User: The target is a DUF4926 domain-containing protein from Bacteroidota, possibly just one domain of it.

Target sequence: MDNSTIRDFYNKHCRFKLRSGKEVFGVVWEVETGAGSRVYFASVRDYERFQSDPQGPIAVIPMQPEEIVHAESIAS

Starting minibinder, 86 residues: DPNGVRVKLPKTGDTLRVTVNGKSYVTDTKLLPLMLMFRHAGKTYVFELILLGENILLVKVEIFADKDEELDYVFDISKPVEFTIN

This is the structural model for those sequences.
């Protein structure tokens, strides 16, 4: 998935199908870095806790956009 | 630096508690490697923690700020239970 397409799914609860064939459920967002930008993934629970209290650490996974072959926003 | 990030990493058996600025993430050491993200003083920090044998290493600290700053750190934290990143 290219960078312009993945931006439509930022900060949304999604189902992602990865190139490996795995499916993951959670949220992706972009962080600006000195070398460009990076996309991170977290569970919905950790993402929401982070939004309410960003000084507390959460577990994240770096997500390369090219690893995502399908994304679907999930309505609650 | 008095505005530095204080980190406490007490390990008891297979349990690791990562405390940053008085707030904790608790995990099982068998789930390492782990990346932890938090914000402090307008910056985003990402820690990378690994388990190497019986030792817990903080192998990277990335610090993302509005001016595109990035710093890489390598610390062996198996012995210390508290330190500050400035």

What is the site like?

Advisor: It combines a largely hydrophobic patch, target W29, V31, Y40 and F50, with loops at target T33–A35 and D53–P62. The binder's fourth strand makes backbone hydrogen bonds with target P54, I58 and V60. All structures here are computed, and each verdict rests on a predicted interface rather than a measured affinity.

User: The first round pairs V20→K with E62→D. Binder V20 touches target P57, and binder E62 forms a salt bridge with target R38. Should I expect these mutations to boost binding?

Advisor: No, expect a large decline. The variant cannot be placed reliably on the target. Lysine may suit the proline contact poorly, and the shorter aspartate may not reach target R38, but their effects are not separated. The start remains the parent sequence, the best so far, on which each round builds.

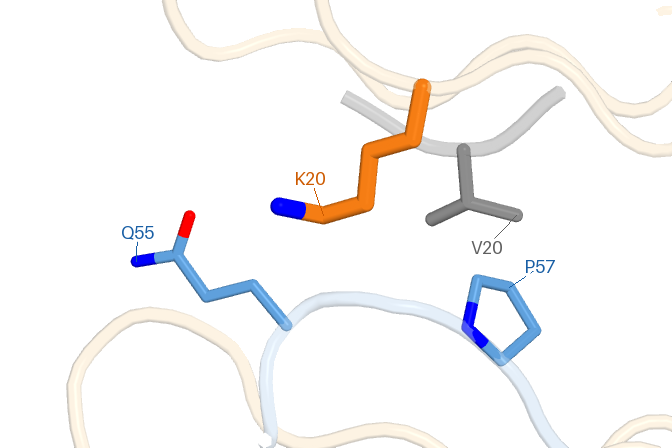
V20→K is shown near target Q55 and P57, with the old side chain gray, the new one orange and target residues blue. Here and below, any dashes link polar atoms that lie close in one sampled model; only those that persist from model to model count as bonds in the text.

User: Binder M37 contacts target W29, Y40, F50 and V60, while binder F64 lies against target V31, T33 and Y40. Do M37→F and F64→H bring about stronger binding?

Advisor: Yes, stronger binding is predicted, and this becomes the parent sequence. Binder F37 additionally reaches target V31, and binder H64 adds a hydrogen bond to target Y40. Binder T44 and V46 also join that patch. Fuller packing may help, though neither mutation can take the credit alone.

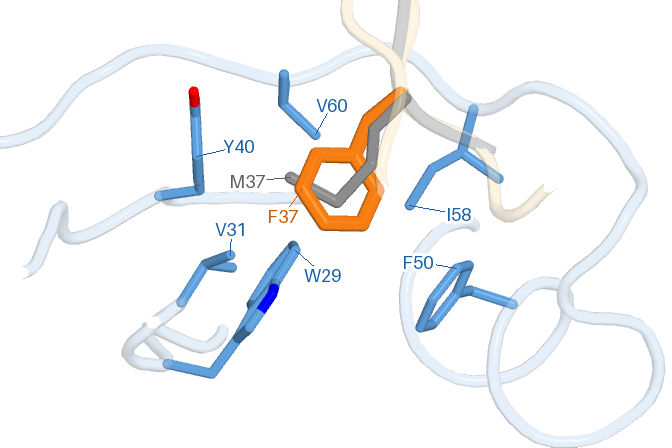
M37→F is shown among target W29, V31, Y40, F50, I58 and V60.

User: Binder F38 touches target P57, binder R39 meets target F50 and P54, and binder K67 pairs with target E32. Evaluate F38→L, R39→F and K67→Q: better binder, worse binder, or equivalent?

Advisor: A far worse binder by prediction, so all three are dropped. No dependable bound arrangement emerges. Altering neighboring side chains on the main contact strand while removing a salt bridge may be too disruptive.

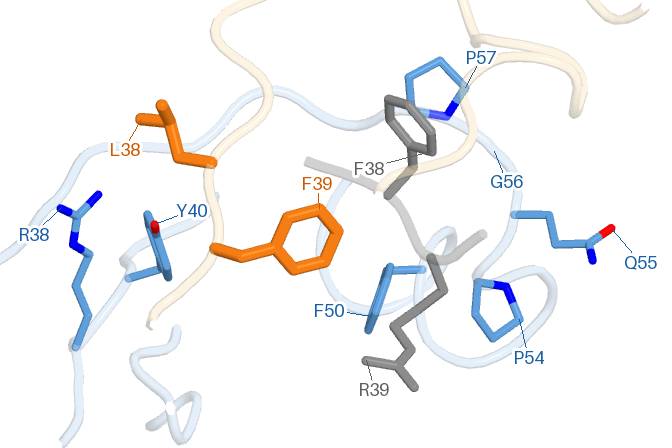
F38→L and R39→F are overlaid on the parent's pose, near target F50, P54 and P57.

User: Binder N21, in a loop, touches target Q55 and hydrogen-bonds to its backbone. Is binding gained or reduced with N21→T?

Advisor: Gained, in the prediction, and the mutation is kept. Binder T21 has no persistent target contact. Elsewhere, binder D68 gains a hydrogen bond to the target G34 backbone and binder M35 reaches target Y40, while binder H64 loses its bond to that tyrosine. The benefit may be indirect; the local contacts don't explain it.

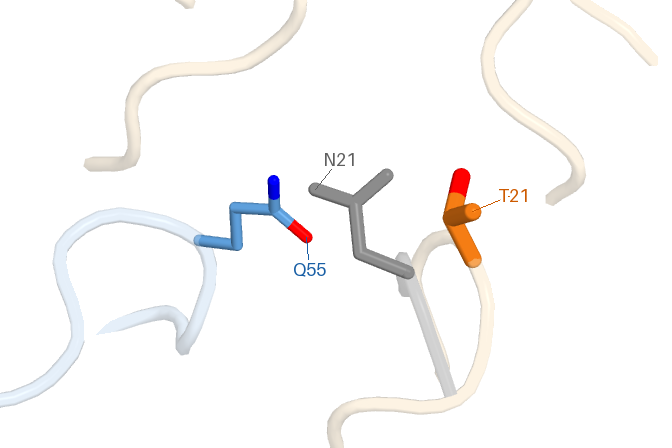
N21→T is shown beside target Q55.

User: Binder F37 sits among target W29, V31, Y40, F50 and V60. Should I expect F37→M to boost binding?

Advisor: No, expect no real change, and the parent sequence stays. Methionine reaches the same residues and keeps the backbone bond to target I58. A flexible hydrophobic chain apparently serves this patch as well as a ring.

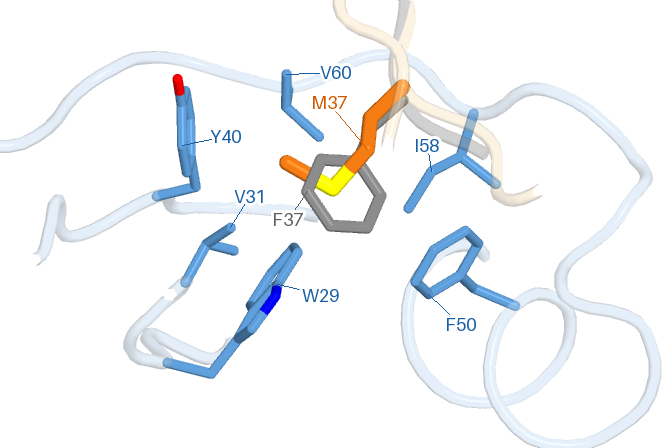
F37→M is shown among target W29, V31, Y40, F50, I58 and V60.

User: Binder K23 forms a salt bridge with target D53 and touches target Q55 and G56, and binder F37 still fills the hydrophobic patch. Do K23→S and F37→L bring about stronger binding than the parent sequence's?

Advisor: No, predicted binding weakens greatly, and neither is kept. Binder S23 loses steady contact, and binder L37 misses target W29 and V31. Binder V20 and Y25 also come away from target P57. That wider loosening may explain the drop, which cannot be assigned to either mutation alone.

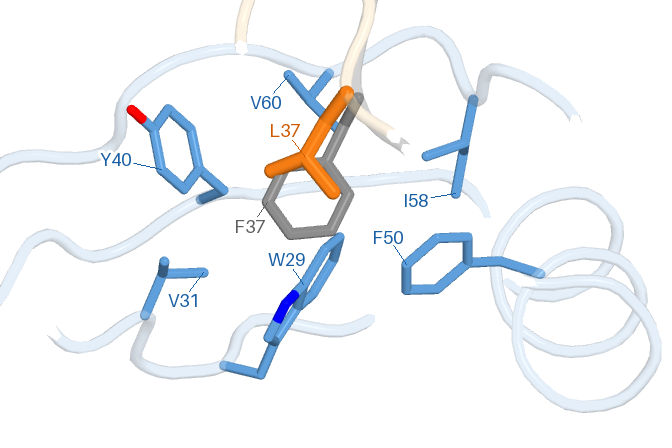
F37→L is shown with target W29, V31, Y40, F50, I58 and V60.

User: Binder P10, in the first strand, has no lasting target contact. Binder F37 occupies the patch, and binder H64 touches target V31 and T33. Evaluate P10→V, F37→M and H64→F: better, worse, or equivalent?

Advisor: A better binder, as modelled, and the new parent sequence. Binder V10 stays off the target, binder M37 keeps the patch contacts, and binder F64 meets target T33, R38 and Y40. Binder A65 gains a backbone hydrogen bond with target G34. Valine generally suits strands better than proline, which may contribute, but this round does not isolate it.

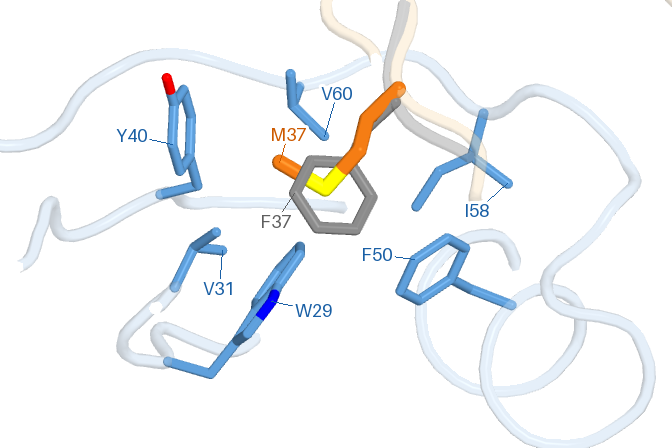
F37→M is shown against target W29, V31, Y40, F50, I58 and V60.

User: Binder M35 lies against target V60 and P62, and binder E62 pairs with target R38. Is binding gained or reduced with M35→I and E62→Y?

Advisor: Neither; predicted binding is about unchanged, so the parent sequence stands. Isoleucine preserves the packing and the backbone bond to target V60, while tyrosine finds no stable partner. The salt bridge therefore seems dispensable in this combination.

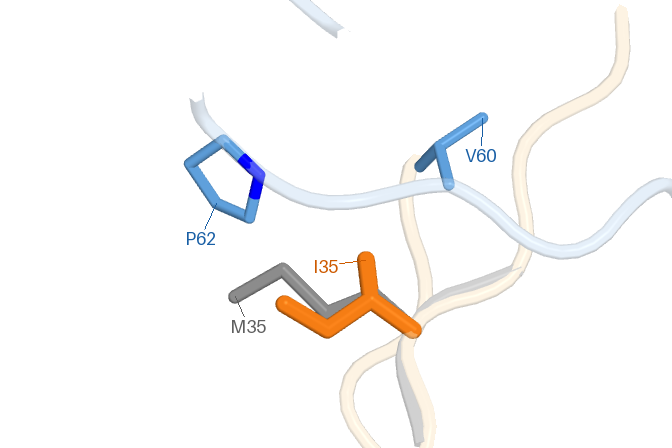
M35→I is shown beside target V60 and P62.

User: Binder F38 touches target P57, and binder F64 covers target T33, R38 and Y40. Binder D68 meets target T33 and bonds to the target G34 backbone. Should I expect a boost from F38→V, F64→V and D68→E?

Advisor: No, expect a decline; none is carried forward. Binder V38 touches target Q55 and P57, and binder E68 hydrogen-bonds to target T33. However, binder V64 retains only target T33, and binder A65 loses its backbone bond. Valine may be too small to replace the ring at binder position 64, although the other mutations could contribute.

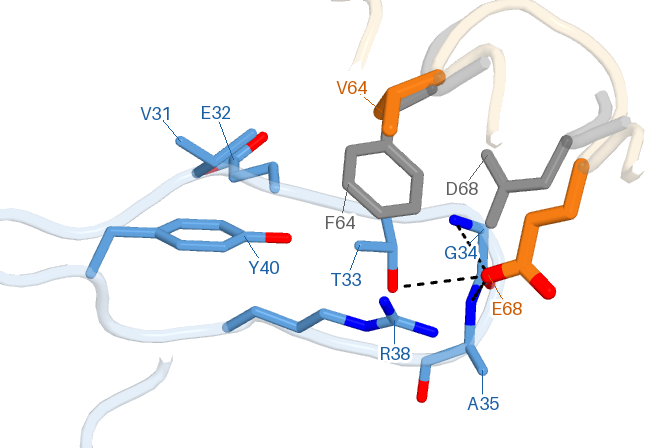
F64→V and D68→E are shown near target T33, G34, R38 and Y40.

User: Binder V18, in the second strand, makes no regular target contact, and binder A65 bonds to target G34. Do V18→R and A65→P bring about stronger binding?

Advisor: No, modelled binding weakens sharply, and both are dropped. Binder P65 touches target E32 and T33 but loses the backbone bond. Binder R18 reaches target P57, while binder V20 leaves it and binder K23 loses packing with target D53 and G56. The bulky arginine may disturb the fit along this loop, though proline's share is unknown.

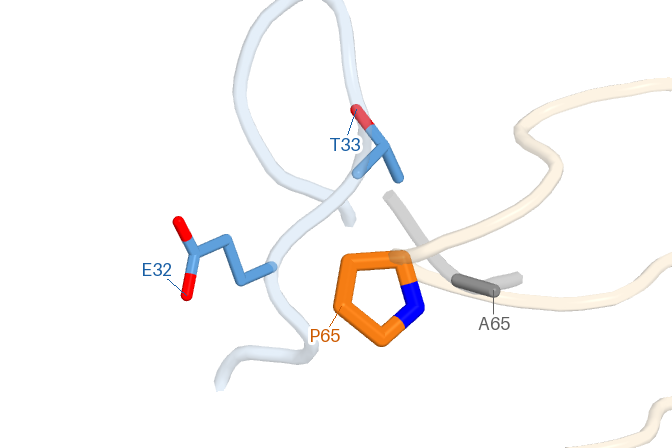
A65→P is shown beside target E32 and T33.

User: Binder K23 contacts target D53, Q55 and G56; binder M35, target V60 and P62; and binder R39, target F50 and P54. Evaluate K23→N, M35→A and R39→K: better, worse, or equivalent?

Advisor: Equivalent in predicted binding, leaving the parent sequence in place. Binder N23 gives up the salt bridge, binder A35 loses target P62, and binder K39 keeps arginine's contacts. The backbone bonds to target V60 and P54 survive, suggesting that they matter more than these exact side chains.

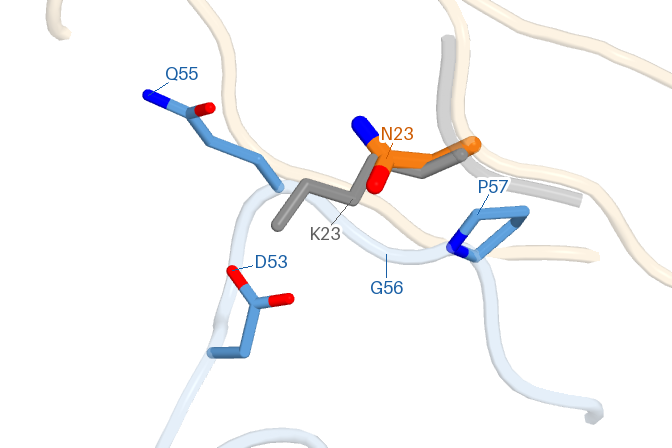
K23→N is shown with target D53, Q55, G56 and P57.

User: Binder K23 pairs with target D53, and binder A65 bonds to target G34. Is binding gained or reduced with K23→R and A65→G?

Advisor: Neither; computed binding holds level, and the parent sequence stays. Arginine keeps the salt bridge and adds a hydrogen bond to target Q55. Glycine loses its hold on the target, and binder F64 leaves target Y40. These changes may be minor or may cancel.

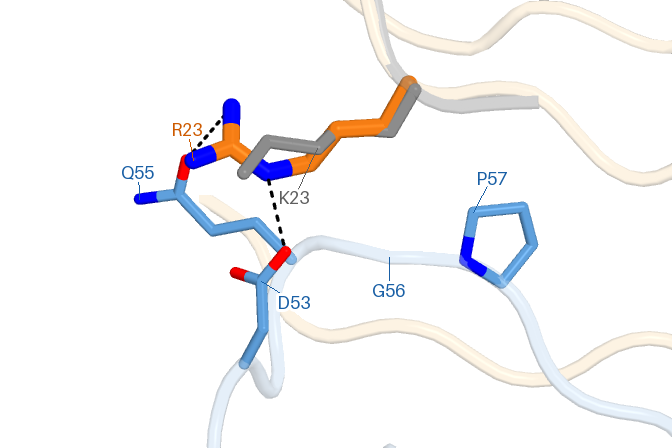
K23→R is shown with target D53, Q55, G56 and P57.

User: Binder M37 spans target W29, V31, Y40, F50 and V60. Should I expect M37→L to boost binding?

Advisor: No, expect about the same, so methionine stays. Leucine misses target W29 and V31 but retains the rest, including the backbone bond to target I58. Those contacts seem sufficient here, so leucine alone probably does not explain the earlier fall with K23→S, although the parent sequence differs.

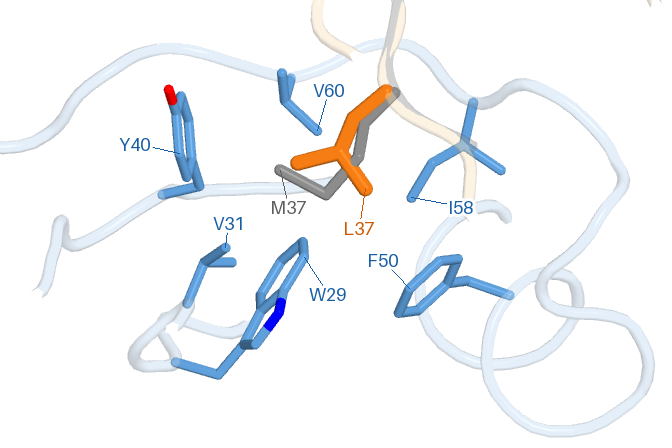
M37→L is shown among target W29, V31, Y40, F50, I58 and V60.

User: Binder S24, in the third strand, only grazes target P57. Does S24→W bring about stronger binding?

Advisor: No, binding is predicted to weaken greatly, and serine stays. Tryptophan finds no steady contact, and the binder shifts on the target. Binder V20 loses target P57, and binder K23 loses target D53. The large ring probably cannot be accommodated in the original arrangement.

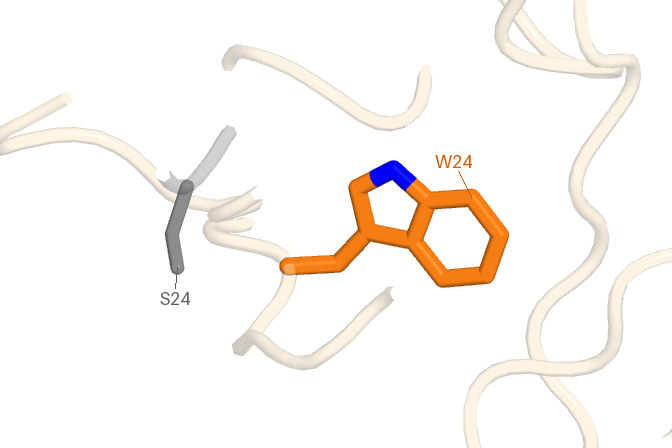
S24→W is shown with the old binder overlaid on the new pose and no target residue close enough to draw.

User: Binder K23 pairs with target D53, while binder A65 and D68 both bond to target G34. Evaluate K23→L, A65→Y and D68→T: better, worse, or equivalent?

Advisor: Equivalent, as predicted, with no change of parent sequence. Binder L23 still touches target Q55 and G56, binder Y65 only brushes target T33 and G34, and binder T68 bonds to the target T33 backbone. The original polar contacts appear replaceable.

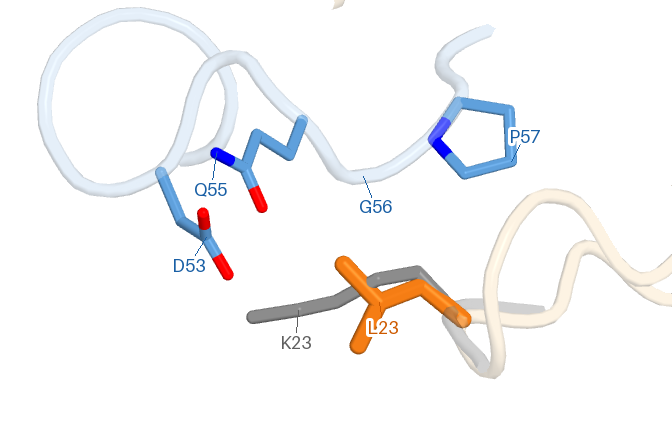
K23→L is shown with target D53, Q55, G56 and P57.

User: Binder F64 rests against target T33, R38 and Y40. Is binding gained or reduced with F64→Y?

Advisor: Neither; expected binding is essentially unchanged, and phenylalanine stays. Tyrosine keeps those contacts, reaches target V31, and hydrogen-bonds to target R38 and Y40. The new bonds may only repay the cost of taking its hydroxyl out of water.

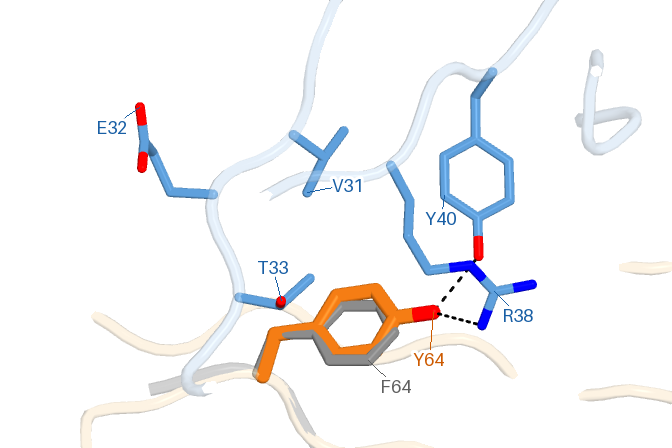
F64→Y is shown with target V31, E32, T33, R38 and Y40.

User: Which design ranks best overall?

Advisor: The parent sequence from round seven: DPNGVRVKLVKTGDTLRVTVTGKSYVTDTKLLPLMLMFRHAGKTYVFELILLGENILLVKVEIFADKDEELDYVFDISKPVEFTIN

Its predicted binding is far better than the start's, with a confidently modelled interface. Because binder positions 37 and 64 return to their starting residues, it differs only by P10→V and N21→T. Neither new residue steadily touches the target, so they presumably act through the binder's shape.

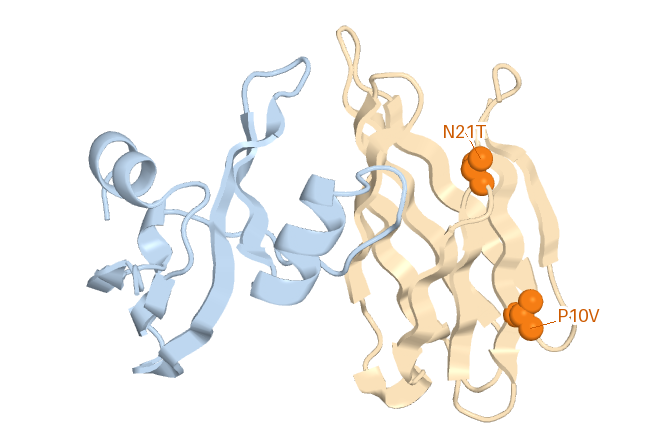
The final complex is shown with the target pale blue, the binder pale orange and side chains differing from the start as orange spheres.

User: What does this target want from a binder?

Advisor: The predictions favor a strand whose positions 35, 37 and 39 make backbone bonds to target V60, I58 and P54. Binder position 37 suits a sizable hydrophobic residue, whether methionine, phenylalanine or, in the best design, leucine, against target Y40, F50 and V60. Binder position 64 suits a ring near target T33 and Y40. Hydrophobic cover of target P57 by binder V20, Y25 and F38 also looks important, since several large declines involve losing part of it. Away from direct contact, binder V10 and T21 are favored together.

Binder positions 23, 35 and 62 accept varied side chains, and the salt bridges to target D53 and R38 each appear optional. The predictions disfavor tryptophan at binder position 24. Less certainly, because these come with other mutations, they disfavor positive charge at binder positions 18 or 20, smaller side chains at 38, phenylalanine at 39, valine at 64 and proline at 65.